The starting design is a 117-residue nanobody (VHH) that lies against a mostly helical face of a bacterial SCP2 domain-containing protein, using all three CDR loops and part of its framework. None of these binders was made or assayed, so every structure and binding effect is a prediction.

Target sequence: MAEFLSSEWISALNEAAVSHSGLKEISLTTELTLGYRITDGPSWGLTVNKGKVSVYSGTDDAENVWFTTNRSTALKIANGTEDPLEAIIAGKLEIGGDPRVLVEQHDLFKGLGDVFASCRPD

Starting nanobody: QVQLVESGGGLVQAGDSLRLSCAASGRTEILLIMGWFRQAPGKERERVASIYLGKGSIDYADSVKGRFTISRDNAKRTLYLQMNTLKPEDTAVYYCAALGVDNAVYWGQGTQVTVSS

Here is the predicted structure of the unmutated complex.
Amino acid sequence: MAEFLSSEWISALNEAAVSHSGLKEISLTTELTLGYRITDGPSWGLTVNKGKVSVYSGTDDAENVWFTTNRSTALKIANGTEDPLEAIIAGKLEIGGDPRVLVEQHDLFKGLGDVFASCRPD
Amino acid sequence: QVQLVESGGGLVQAGDSLRLSCAASGRTEILLIMGWFRQAPGKERERVASIYLGKGSIDYADSVKGRFTISRDNAKRTLYLQMNTLKPEDTAVYYCAALGVDNAVYWGQGTQVTVSS
Repeated sequence: MAEFLSSEWISALNEAAVSHSGLKEISLTTELTLGYRITDGPSWGLTVNKGKVSVYSGTDDAENVWFTTNRSTALKIANGTEDPLEAIIAGKLEIGGDPRVLVEQHDLFKGLGDVFASCRPD
Repeated sequence: QVQLVESGGGLVQAGDSLRLSCAASGRTEILLIMGWFRQAPGKERERVASIYLGKGSIDYADSVKGRFTISRDNAKRTLYLQMNTLKPEDTAVYYCAALGVDNAVYWGQGTQVTVSS
């Protein structure tokens, strides 16, 4: 297993996302750049372009929506022990950009959970 | 910009049912997601159920799935939580909360639910 937020973890996540047929199917009509901005660790994000998903390191000016949090909270969300909506409501996860994306792309966010589970961090 | 007021809490016996209400007022057209959250003494607040306005997608915590039902009456701008087969573990202050297009979180003041064995 690659270390959480390492370049190896990002590459593994990208490979998992690219090969995930369910995620491709639910994103066929989606154009979205989503950022994960980590205050005490490497930031990363993903781009969805009509069924094509790619994962990148760093931040991107094109991000439509982003989540800002610390490494500890990010790890809990990635390994499934913290509910993202609960974290937003509690102020542990700040949302930026257009929050309508959470409603419009609800299925996409559920599908991303499956991809994260396939790359289980420590 | 939005006010949320809960009602319907109380003291009940294990196995009983309660229905919580959350009346929303003000600029409620900005709301995207509403939900019920609870906090038991000495515990962190947890999500119980949430509803995504518009499409109506619903999520439940595993601990309440099959027993609790979230619903909304749009005409009355009221969110409901039907709680069936209550257990002592469900004892908590229950909060209504909502996320708006302004990226702000709105909270009610909470209503106490106490379930005795």

Numbering runs sequentially along each chain, and residues belong to the nanobody unless marked as the target's. In CDR1, Leu32 and Ile33 cover target Leu85, Pro99, Arg100, Leu102 and Val103. In CDR2, Tyr52, Ser57 and Asp59 surround target His106. CDR3 reaches target Gly97 through Asn103, while its Val105 joins framework Phe37 and Trp107 around target Ile89. Each design is made from the best so far, called the parent.

## Design 1

What does Tyr52Ile + Val105Trp do?

Prediction: Binding is greatly reduced. In the parent, Tyr52 rests against target Leu102, Val103 and His106, and Val105 against target Ile89. The variant cannot be placed reliably, so losing one ring and crowding in another are both possible causes.

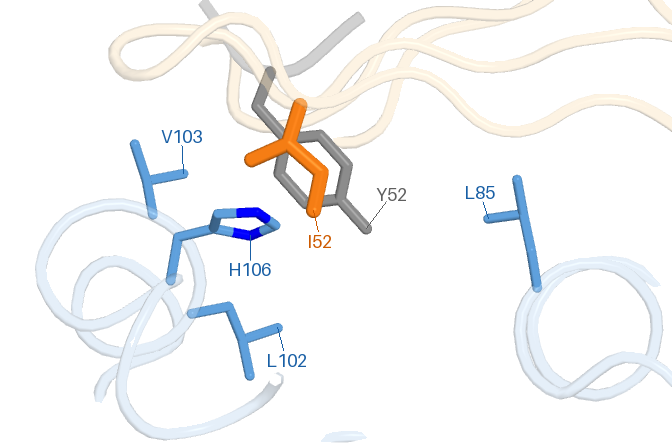
Tyr52Ile, with the old side chain gray, the new one orange, and target Leu85, Leu102, Val103 and His106 blue. Dashes in these pictures mark polar contacts in a single prediction; the discussion ignores those that don't recur across predictions.

## Design 2

How does Leu32Asp + Val101Gln fare?

Prediction: The pair sharply reduces modelled binding, leaving no dependable structure. Leu32 normally covers target Pro99, Arg100 and Val103, and Val101 lies along the same arginine. Burying a carboxylate there is plausibly costly, though neither substitution is tried alone.

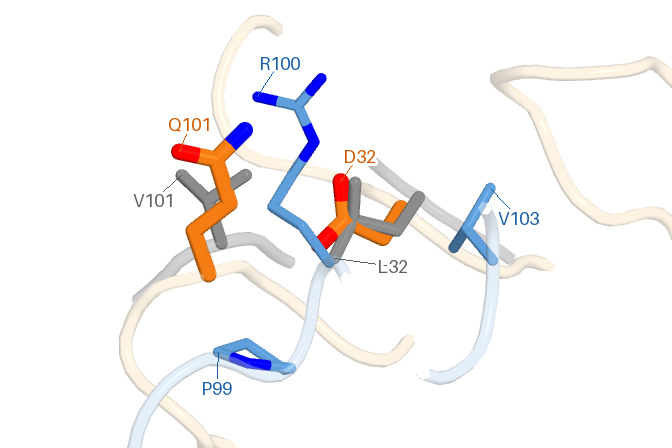
Leu32Asp + Val101Gln with target Pro99, Arg100 and Val103.

## Design 3

What follows from Leu32Ile?

Prediction: Binding is essentially unchanged, and the parent stays. Isoleucine meets the same three target residues as leucine, consistent with their similar size and hydrophobicity.

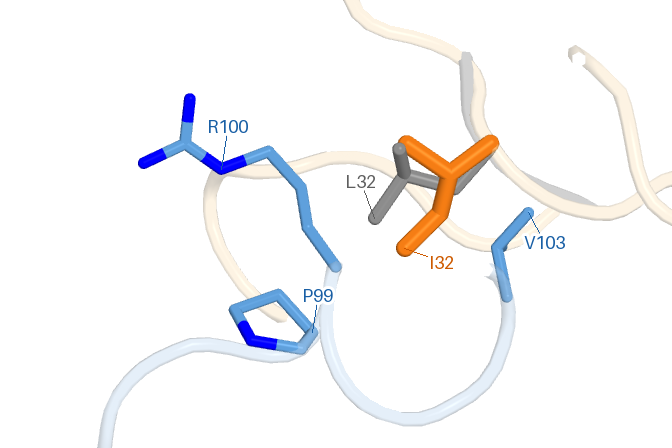
Leu32Ile with target Pro99, Arg100 and Val103.

## Design 4

How does Gly54Ile + Ser57Tyr compare with the parent?

Prediction: Expected binding is about the same, and neither substitution is kept. Ile54 grazes target Val103, where glycine has no steady contact, and Tyr57 replaces serine against target His106. Any gain may be offset as Ile33 and Tyr52 leave target Leu102 and Asp59 loses its hydrogen bond to target His106.

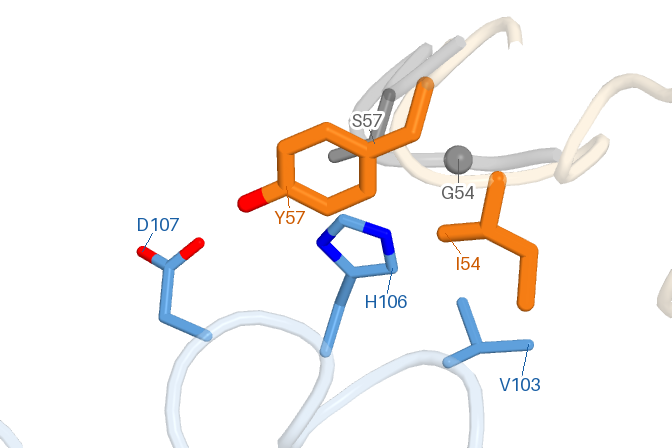
Gly54Ile + Ser57Tyr with target Val103, His106 and Asp107.

## Design 5

What is the effect of Tyr52Leu + Asn103Glu?

Prediction: Binding is reduced. Unlike tyrosine, Leu52 misses target Leu102. Glu103 keeps the hydrogen bond to the backbone of target Gly97 but trades target Ile95 for Gly96. Ser57 and Asp59 also lose their links to target His106, and Asp59 its salt bridge to target Lys110, suggesting a loosened CDR2.

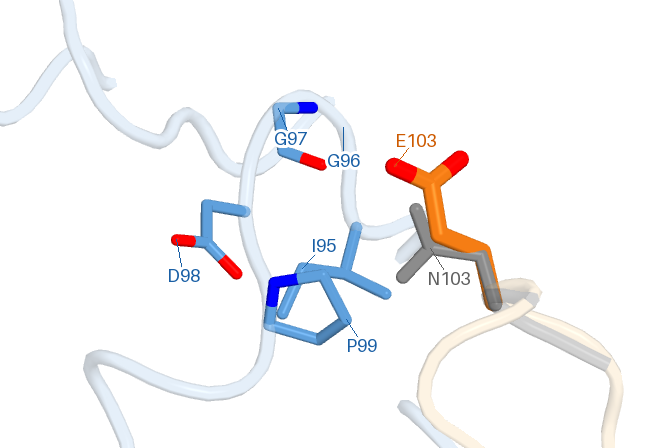
Asn103Glu with target Ile95 through Pro99.

## Design 6

What happens with Asp59Tyr + Asn103Asp?

Prediction: Together they reduce computed binding, and the binder's placement is uncertain. Tyrosine cannot reproduce the Asp59 salt bridge to target Lys110, and aspartate lacks the amide with which Asn103 may donate a hydrogen bond to target Gly97. Either loss could matter.

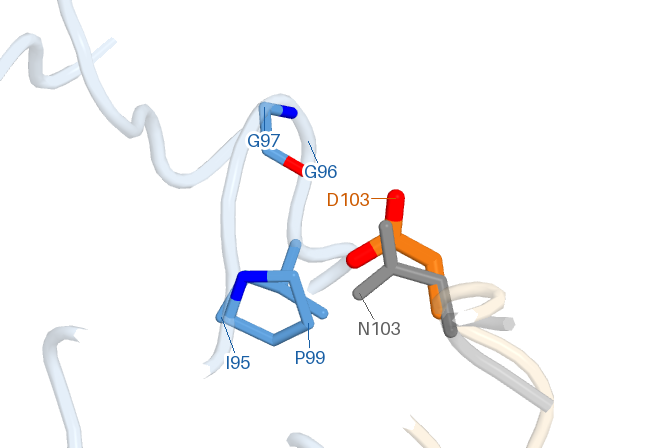
Asn103Asp with target Ile95, Gly96, Gly97 and Pro99.

## Design 7

What does Gly100Lys do?

Prediction: Binding is reduced. Glycine brushes target Pro99, whereas lysine finds no lasting partner. Although Ala97 gains contact with target Ile89, Asn103 loses its hydrogen bond to target Gly97, and Glu44 nears the like-charged target Glu82. The cost may therefore be indirect.

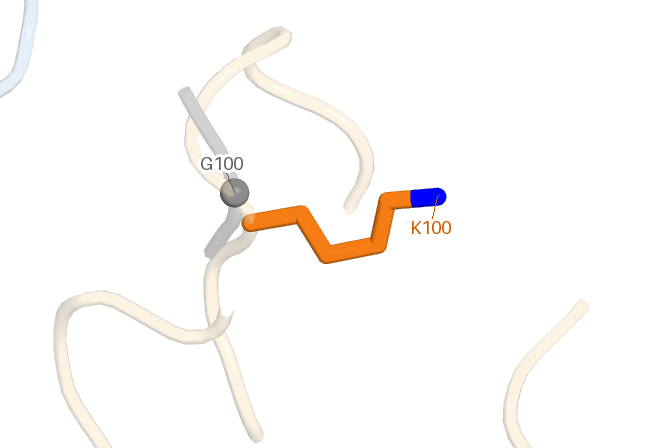
Gly100Lys, with no target residue close enough to draw.

## Design 8

How does Leu32Phe fare?

Prediction: Modelled binding is greatly reduced, and no trustworthy arrangement emerges. Phenylalanine is hydrophobic too, but its rigid ring is probably too large for leucine's place against target Pro99, Arg100 and Val103.

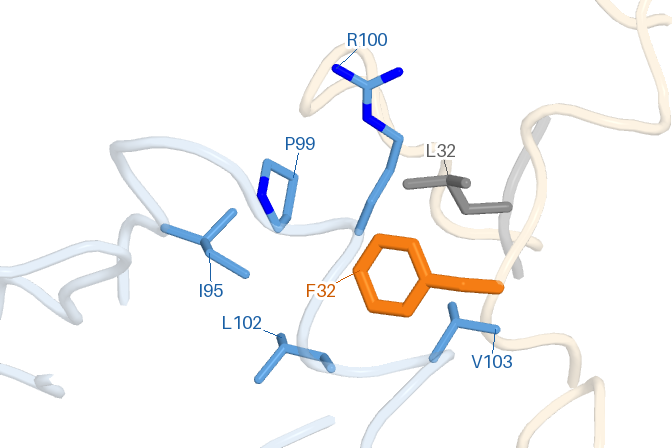
Leu32Phe with target Ile95, Pro99, Arg100, Leu102 and Val103.

## Design 9

What follows from Leu32Val?

Prediction: Binding is about unchanged, so leucine stays. The shorter valine only skims the three target residues that leucine covers. This site seems to tolerate a smaller aliphatic side chain more readily than added bulk.

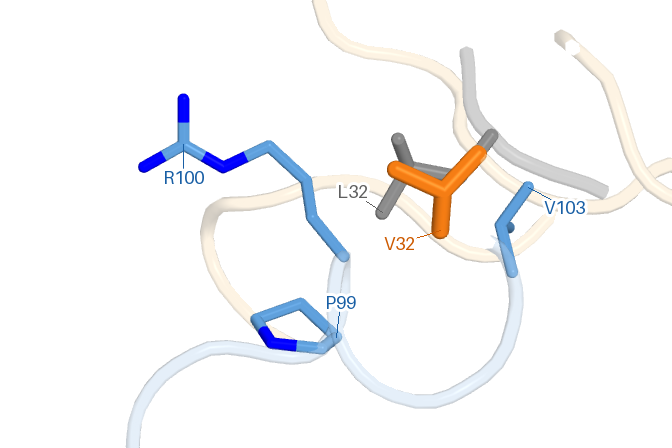
Leu32Val with target Pro99, Arg100 and Val103.

## Design 10

What is the effect of Val105Ile?

Prediction: Computed binding holds level, and the parent is retained. Both side chains lean on target Ile89, and the extra carbon finds no new partner.

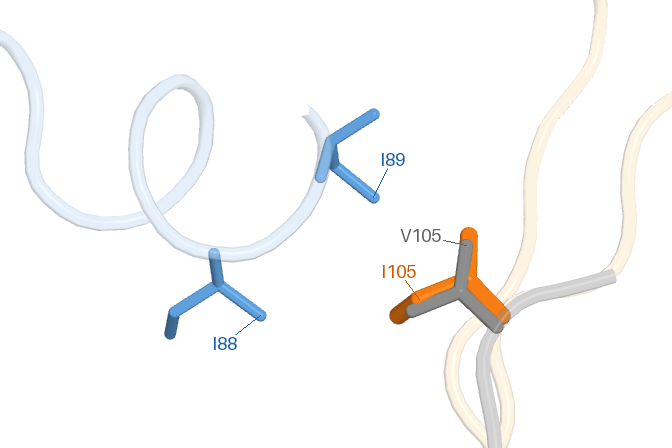
Val105Ile with target Ile88 and Ile89.

## Design 11

How does Ser57Arg compare with the parent?

Prediction: Binding is effectively unchanged, and arginine is not kept. It preserves serine's contact with target His106 and adds a hydrogen bond to it, but also brings positive charge near target Lys110. The two effects may cancel.

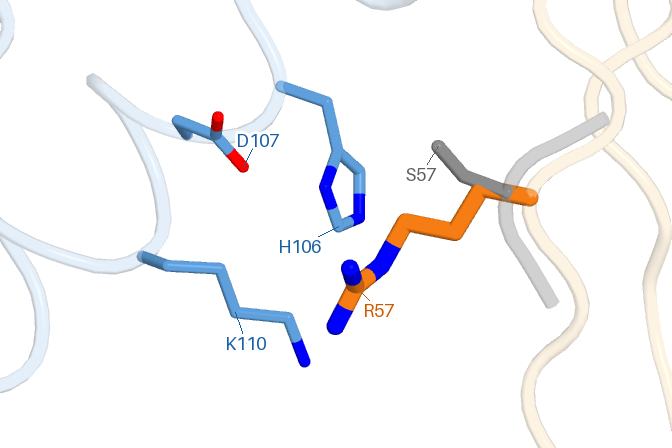
Ser57Arg with target His106, Asp107 and Lys110.

## Design 12

What happens with Leu53Ile + Asn103Phe?

Prediction: A large reduction in binding is expected, with no reliable model of the complex. In the parent, Leu53 hardly reaches target Val103, while Asn103 sits against target Ile95 and Pro99 and hydrogen-bonds to target Gly97. A bulky ring unable to make that bond is the likelier cause, but it is not tested alone.

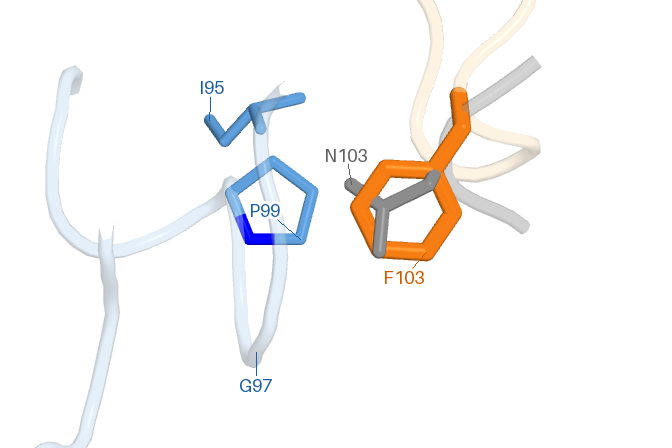
Asn103Phe with target Ile95, Gly97 and Pro99.

## Design 13

What does Ser57Asn + Val105Ser do?

Prediction: Binding is improved, and this design becomes the parent. Asn57 stays against target His106. Ser105 keeps valine's contact with target Ile89 and adds a hydrogen bond to its backbone. That bond may help, though the two substitutions cannot be separated. The gain comes despite Arg47 losing a backbone hydrogen bond to target Glu86, and Glu44 approaching target Glu82.

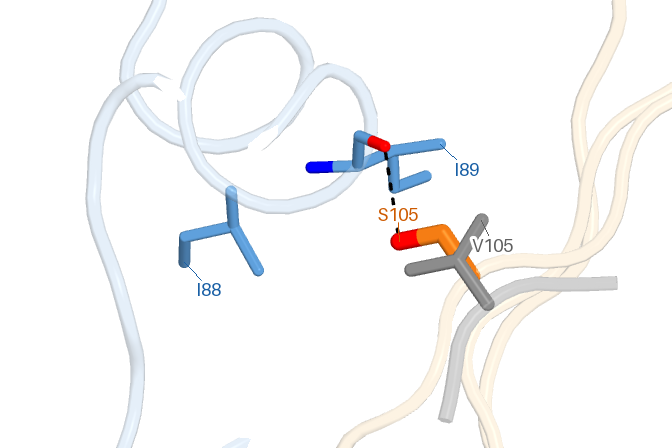
Val105Ser with target Ile88 and Ile89.

## Design 14

How does Gly100Trp fare?

Prediction: Tryptophan improves modelled binding and is carried forward. Glycine's faint touch on target Pro99 gives way to no steady contact. Elsewhere, Phe37, Asp59 and Ala97 gain packing against target Leu85, His106 and Ile89, respectively, while Tyr52, Leu99 and Asn103 lose it against target Leu102, Ile88 and Ile95. These exchanges do not clearly explain the result.

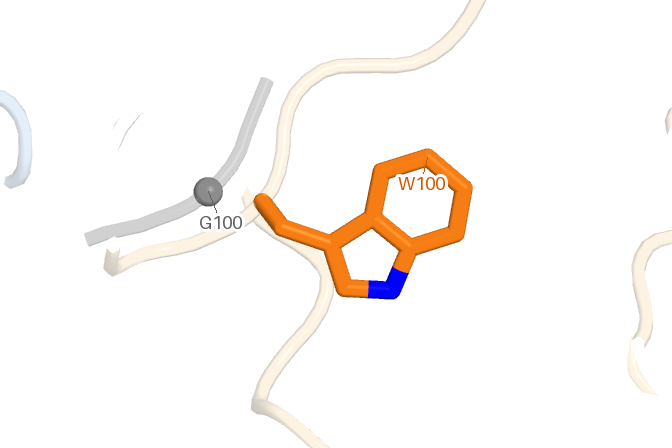
Gly100Trp, with no target residue close enough to draw.

## Design 15

What follows from Leu32Ile + Trp100Ser?

Prediction: Binding is improved, and both substitutions enter the parent. Ile32 keeps leucine's contacts, and Ser100, unlike tryptophan, lightly touches target Pro99. Ile33 gains target Val103 and Leu99 regains target Ile88, while Trp107 leaves target Glu86. The neutral result for Leu32Ile in design 3 hints that serine matters, but that comparison uses a different parent.

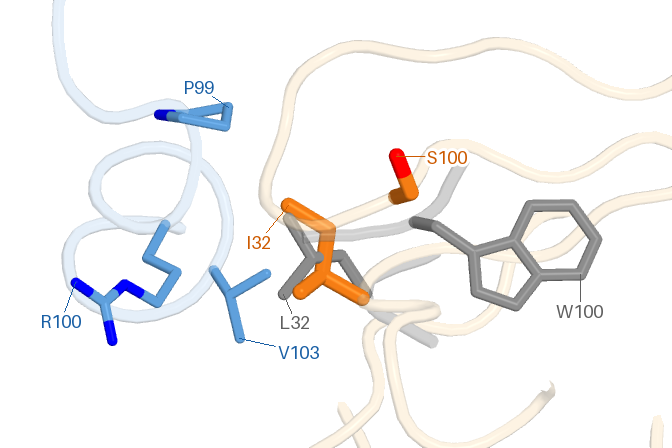
Leu32Ile + Trp100Ser with target Pro99, Arg100 and Val103.

## Design 16

What is the effect of Ile30Leu?

Prediction: Expected binding is about unchanged, and the parent stands. Neither side chain makes steady contact with the target.

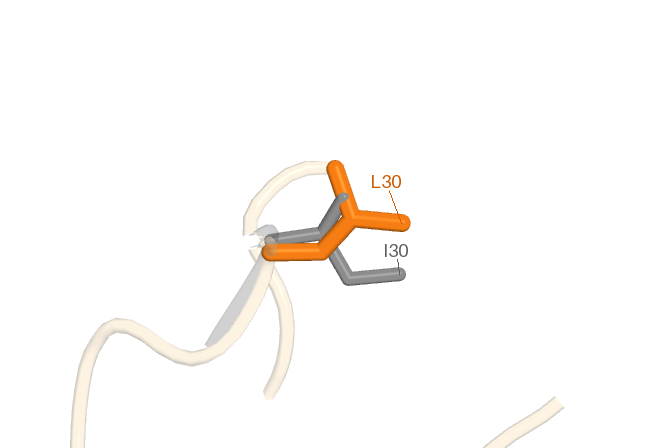
Ile30Leu, with no target residue close enough to draw.

## Design 17

What happens with Ile33Phe?

Prediction: Binding is greatly reduced, so isoleucine stays. Ile33 spans target Leu85, Leu102 and Val103, whereas phenylalanine keeps only the first and adds target Ile89. Tyr52 gains target Leu85, but Phe37 and Arg47 lose it, and Trp107 loses target Ala90. The ring appears to disrupt a closely fitted hydrophobic cluster.

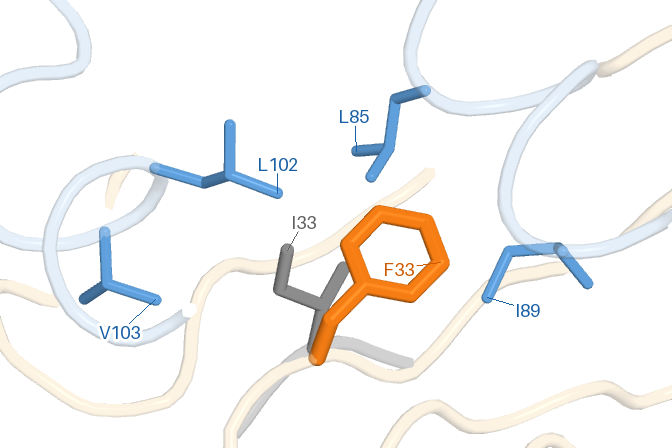
Ile33Phe with target Leu85, Ile89, Leu102 and Val103.

## What the target wants

Design 15 is the best overall. It carries Leu32Ile + Ser57Asn + Gly100Ser + Val105Ser, its interface is confidently modelled, and its predicted binding is greatly improved over the start.

Final nanobody: QVQLVESGGGLVQAGDSLRLSCAASGRTEILIIMGWFRQAPGKERERVASIYLGKGNIDYADSVKGRFTISRDNAKRTLYLQMNTLKPEDTAVYYCAALSVDNASYWGQGTQVTVSS

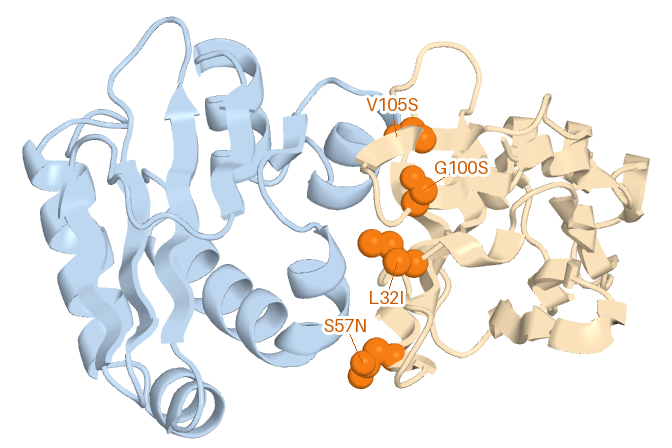
The final complex, with the target pale blue, the binder pale orange, and side chains that differ from the start as orange spheres.

The predictions favor a core of medium-sized aliphatic side chains: leucine, isoleucine or valine at binder position 32 against target Pro99, Arg100 and Val103, and Ile33 against target Leu85, Leu102 and Val103. Phe37, Ala97, Leu99 and Trp107 extend this nonpolar cover across target Ile88 and Ile89.

Around the core, they favor well-placed polar groups. Tyr52 and Asn57 meet target His106, while Asp59, Arg45 and Arg47 form salt bridges with target Lys110, Glu86 and Asp83, respectively. Compact, neutral side chains suit the target's exposed backbone: in the final model, Asn103 hydrogen-bonds to target Ile95 and Ser105 to target Ile89. Binder position 100 matters despite little direct contact, and the best design has serine there.

The predictions disfavor phenylalanine at binder position 32 or 33 and lysine at 100. On weaker evidence, drawn only from paired substitutions, they also argue against aspartate at 32 and against replacing Tyr52, Asp59 or Asn103.